The target was a DUF6894 domain-containing protein from an unclassified Mesorhizobium, or possibly one domain of it: MALYYFDVDDNGTFYPDDEGTECDTFDQVKEEATRALVEIIKDSLPYGDRHKLVIKVREDGGAIVLRASII

The starting design was a 91-residue minibinder: NKVDKNMSKAERRKILKKQLKEQMKKVKEQIKNGEGRFDFNFVMPGDPDLIIHITIEVPPKYVDPSLVSWIYRLVMMVLDAIIDWFIKKNQ

Predicted complex (target, then binder):
């Protein structure tokens, strides 16, 4: 069990995660990161044509980085 | 224009799924070699100027064969969301 932090970079604006989420397994981390990316894409895309979205999940041993962009 | 802007979501998804399956061949080889950065490039069916880039980066200690199914599912979910946006935008 560890805390994971989901930082968001949405079109150049950075939103650090100060609270974190407890996950017991890496499978839970993957699922939370997937949900976050898909939900933000759904909320962000209606307002723009070109968009770059980065989600960084932080933990002691490294980071999962999910990037999606429409060019 | 002969490019079908009236293409259904199911048709667009099928074409994008084919593009993904081709790219998954490299992903499987990367995982076998312990590589944790996966880059995808898609062209939206019906709009050759709309390019979708997806990057997934996983710490080396978590690189294993279980990533194959997760990556496929994640990318398909992202593509489904983008298809929905594309259809709504062009209504």

The site had two parts. The binder's second strand paired with a target strand running from V65 to I71, while its second helix lay against a target helix spanning roughly F26 to L45. All structures here were computed, and every binding outcome was a prediction drawn from those models rather than a measurement. Each round was compared with the reference, the best design up to that point.

## Round 1: position 56

The first replacement was I to V at position 56, where the binder's strand rested on target L66. With valine in place, predicted binding fell, and the starting design remained the reference. V56 still reached L66, and binder W70 and W85 picked up contacts with target L66 and D49. The contacts did not explain the decline.

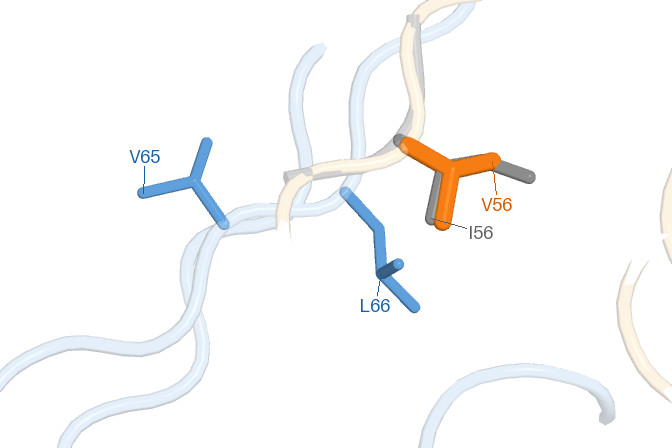
I to V at binder position 56 near target V65 and L66, with the old side chain gray, the new one orange and target residues blue. These views use one predicted model apiece and draw its polar contacts as dashes; the text follows the consensus of the predictions, so the two can differ.

## Round 2: position 74

Binder L74, in the helix, touched target T34 and L66. Once L to M at position 74 was introduced, the modelled binder became neither tighter nor weaker. M74 kept T34 but lost L66, and a little packing disappeared elsewhere. A flexible nonpolar side chain seemed adequate here, but it was not carried forward.

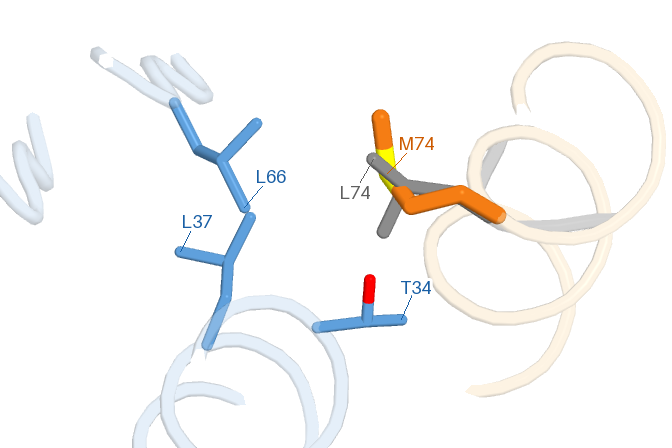
L to M at position 74, with target T34, L37 and L66.

## Round 3: positions 58 and 62

This round combined V to T at position 58 with Y to F at position 62. V58 had grazed target F26 and A63, while loop residue Y62 lay against target F26 and E59 and hydrogen-bonded to the latter. The predicted consequence for complex formation was a loss, and both were dropped. T58 made only glancing contacts. F62 retained F26 but, lacking a hydroxyl, gave up E59. The missing hydrogen bond or the added polarity at 58 could have been responsible.

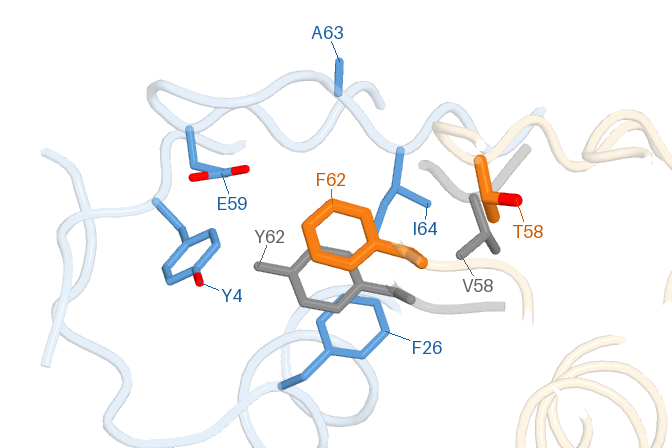
Y to F at position 62 and V to T at position 58, with target Y4, F26, E59, A63 and I64.

## Round 4: positions 57, 74 and 81

Next came E to L at position 57, L to Y at position 74 and A to E at position 81. E57 had paired with target V65 and formed a salt bridge with target R67; L74 touched target T34 and L66, and A81 target K42. Together they hurt predicted binding and were discarded. The model could not place this binder reliably, so no new contacts could be read. Losing the salt bridge, crowding position 74 and putting a charge at 81 were all plausible causes.

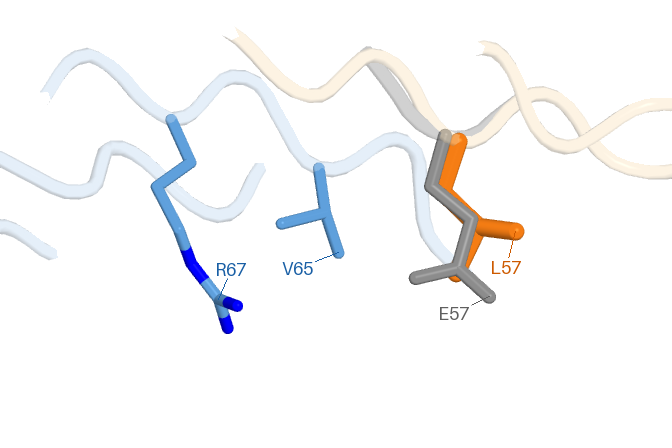
E to L at position 57, with target V65 and R67.

## Round 5: position 81

In the binder helix, A81 touched only target K42. In the variant with A to V at position 81, predicted recognition of the target was better, and this became the reference. V81 reached target I41 as well as K42, and binder I82 took over an I41 contact from V78. Valine's two extra carbons probably filled nonpolar space between the helices.

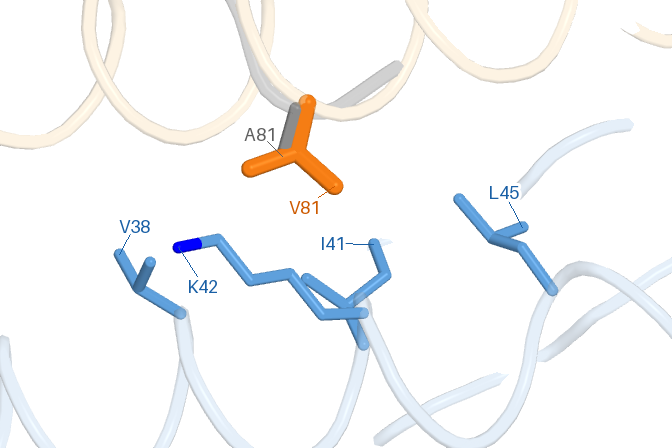
A to V at position 81, with target V38, I41, K42 and L45.

## Round 6: position 55

Binder T55 met target R67 through both a backbone hydrogen bond and packing. With T to I at position 55, predicted binding stayed level, and the reference stood. I55 made the same contacts. Both residues are beta-branched and suit a strand, and the threonine hydroxyl was apparently dispensable.

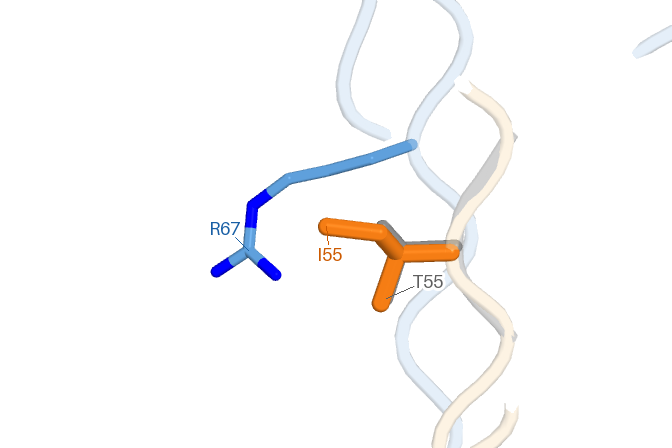
T to I at position 55, with target R67.

## Round 7: positions 55 and 59

Here T to I at position 55 was joined by P to A at position 59. T55 had paired with target R67, and P59, just past the strand, sat against target G62, A63 and I64. Once both were introduced, the design became a tighter binder in the prediction, and the new reference.

The strand pairing slid by two residues. Binder H53 now bonded to target I71, I55 to S69, E57 to R67 and A59 to V65, while I51 lost its bond to I71. Proline has no backbone NH, so alanine may have allowed this new register by supplying one. Since I55 alone had made no difference, A59 was implicated, though it might have needed I55 alongside it.

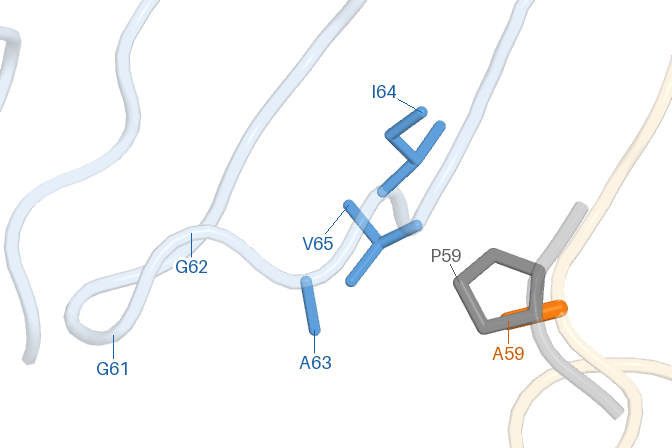
P to A at position 59, with target G61 through V65.

## Round 8: positions 51, 55 and 58

The replacements were I to F at position 51, I to T at position 55 and V to T at position 58. I51 had brushed target I71, I55 bonded to target S69, and V58 rested on target F26. The computed effect on the complex was a loss, so none was kept. F51 remained peripheral, T55 lost the backbone bond, and T58 only skimmed F26. The strand seemed to have loosened, but no single replacement could be blamed.

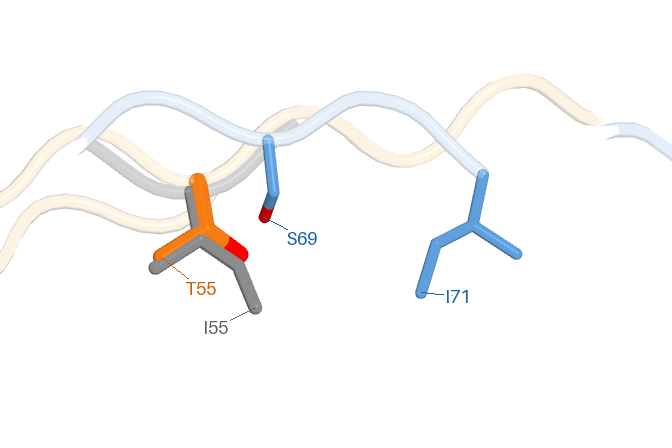
I to T at position 55, with target S69 and I71.

## Round 9: position 56

I to V at position 56 returned, now that I56 only grazed target R67. It did not change predicted binding and was not retained. V56 grazed R67 too. The contrast with round 1 suggested that the extra methyl group mattered less once the shift had moved this residue off target L66.

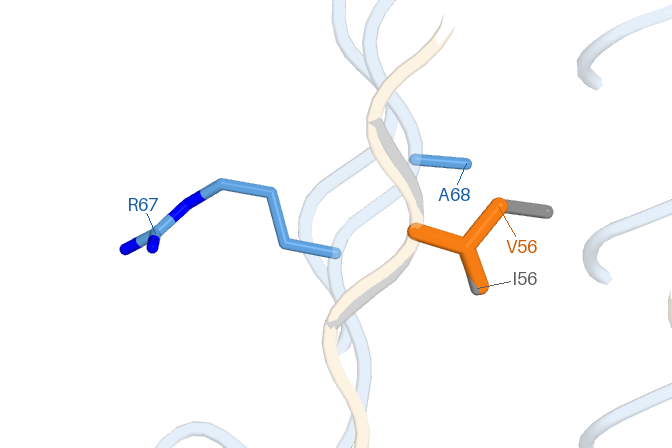
I to V at position 56, with target R67 and A68.

## Round 10: positions 59, 74 and 77

This variant carried A to P at position 59, L to M at position 74 and M to E at position 77. A59 had bonded to target V65, L74 touched target T34, and M77 covered target T34 and V38. Its predicted recognition of the target was poorer, and it was set aside. P59 touched I64 and V65 without the backbone bond, M74 kept T34, and E77 largely let go of its partners. Proline in the pairing and a carboxylate facing V38 were both reasonable suspects.

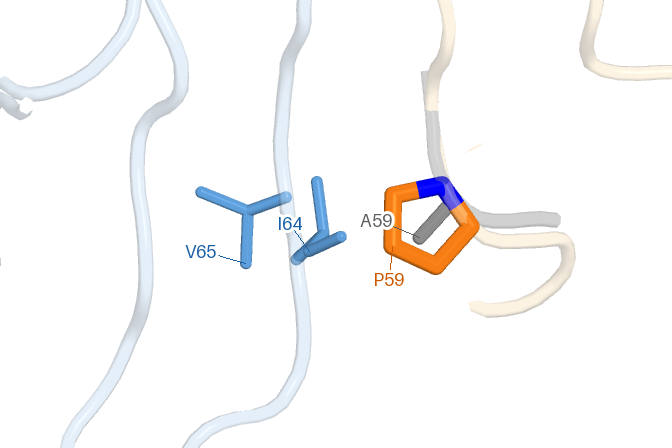
A to P at position 59, with target I64 and V65.

## Round 11: position 53

Binder H53 paired with target I71 through its backbone. With H to T at position 53, modelled binding held steady, leaving the reference unchanged. T53 preserved the bond and added packing against I71, evidently too little to matter alone.

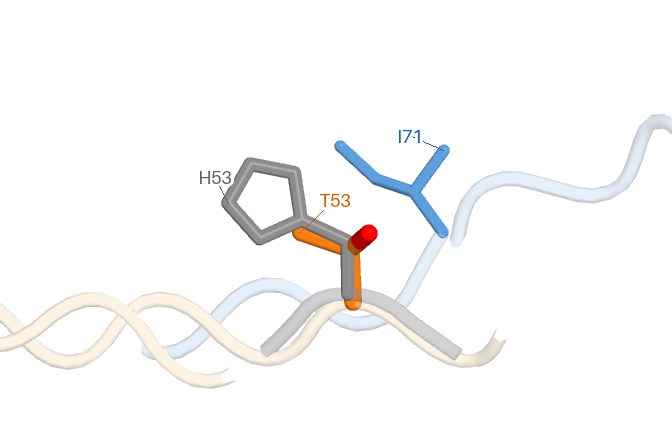
H to T at position 53, with target I71.

## Round 12: position 59

Binder A59 both bonded to and packed against target V65. Once A to M at position 59 was introduced, the binder was predicted to be neither stronger nor weaker, and alanine stayed. M59 kept both contacts, although binder K61 lost its salt bridge to target E59. This fitted the idea that a free backbone NH mattered more here than side-chain size.

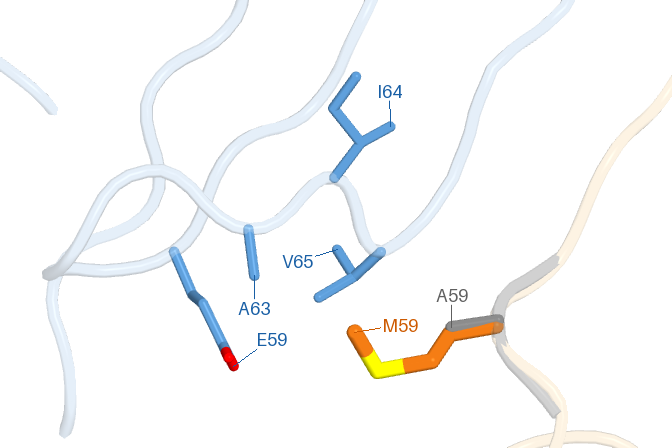
A to M at position 59, with target E59, A63, I64 and V65.

## Round 13: position 69

S to P at position 69 altered a binder helix residue with no lasting target contact. It made no difference to predicted complex formation and was not adopted. P69 also stayed clear of the target. Proline often disrupts helices, but lying near the start of this one may have made it tolerable.

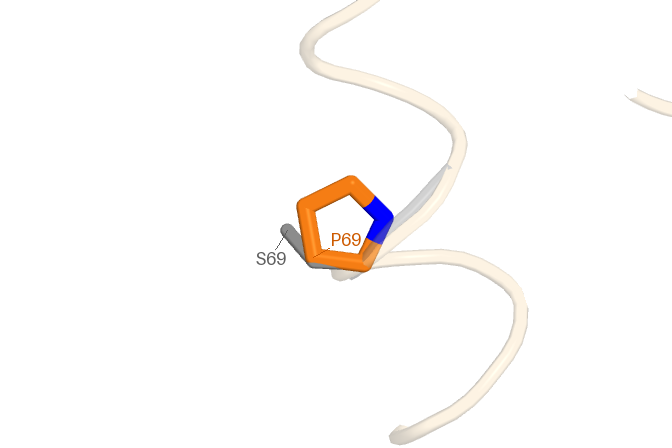
S to P at binder position 69, with no target residue close enough to be drawn.

## Round 14: positions 3, 53 and 75

Consider V to F at position 3, H to T at position 53 and V to T at position 75. Only H53 had a stable target contact, its backbone bond to I71. The combination helped predicted binding and became the reference. T53 kept that bond, while F3 in a loop and T75 in the helix made no steady contact. The interface offered no explanation, particularly as T53 alone had been neutral.

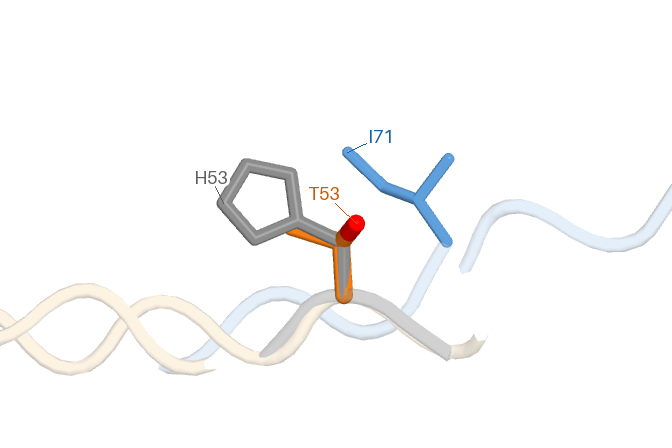
H to T at position 53, with target I71.

## Round 15: position 82

Binder I82, in the helix, touched target I41. In the variant with I to F at position 82, computed recognition was better, making it the reference. F82 reached target I41, L45 and I70, although binder V78 lost target L37. The larger ring probably filled a hydrophobic hollow between the target's helix and strand.

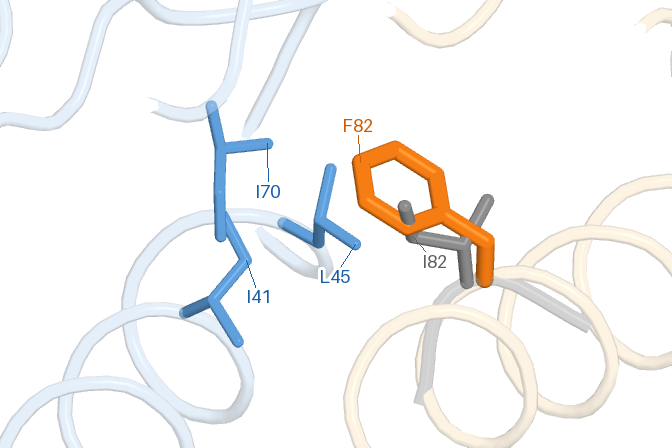
I to F at position 82, with target I41, L45 and I70.

## Round 16: positions 61, 66 and 82

The replacements were K to Y at position 61, S to E at position 66 and F to I at position 82. K61 had formed a salt bridge with target E59, S66 brushed target K30, and F82 spanned target I41, L45 and I70. With all three in place, predicted binding dropped, and the reference stood. Y61 made no stable contact, E66 put negative charge near target D27, and I82 reached only I41. The smaller residue at 82 likely contributed, given round 15, and the charge changes may have added to the cost.

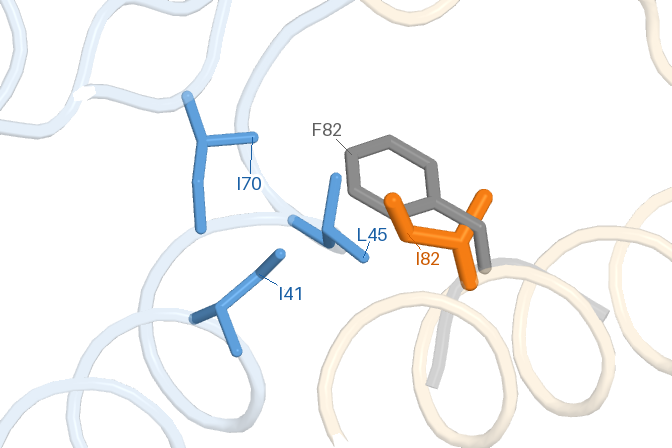
F to I at position 82, with target I41, L45 and I70.

## What the target favored

The best design came from round 15 and carried F3, T53, I55, A59, T75, V81 and F82. It was predicted to bind far better than the start, with a confidently modelled interface.

Its sequence was: NKFDKNMSKAERRKILKKQLKEQMKKVKEQIKNGEGRFDFNFVMPGDPDLIITIIIEVAPKYVDPSLVSWIYRLTMMVLDVFIDWFIKKNQ

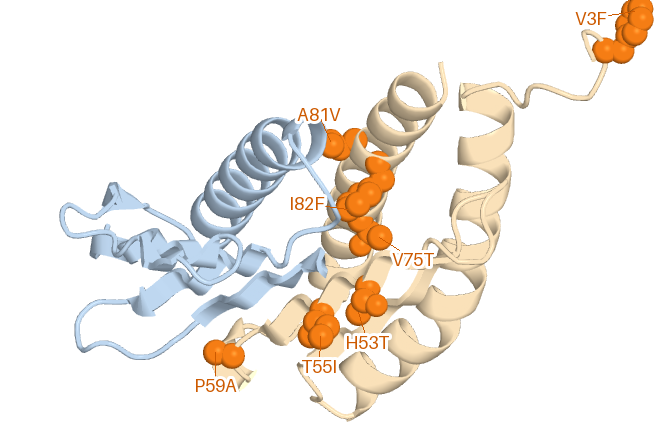
The final complex, with the target pale blue, the binder pale orange and side chains differing from the start as orange spheres.

Along the strand, the predictions favored backbone pairing of binder positions 53, 55, 57 and 59 with target I71, S69, R67 and V65. Position 53 accepted histidine or threonine, and 59 accepted alanine or methionine. Binder V58 and Y62 covered target F26.

Along the helix, they favored nonpolar bulk, most clearly valine at 81 against target I41 and K42, and phenylalanine at 82 against target I41, L45 and I70. Binder W70, L74, M77, V78 and W85 completed that face. Salt bridges joined binder E57, K61 and R73 to target R67, E59 and E31, respectively.

The predictions argued for avoiding proline at 59 and smaller side chains at 81 and 82. Threonine at 58, glutamate at 66, 77 or 81, and removal of the charge at 57 or 61 also appeared in designs predicted to be weaker, but only in combinations, so those warnings were less certain.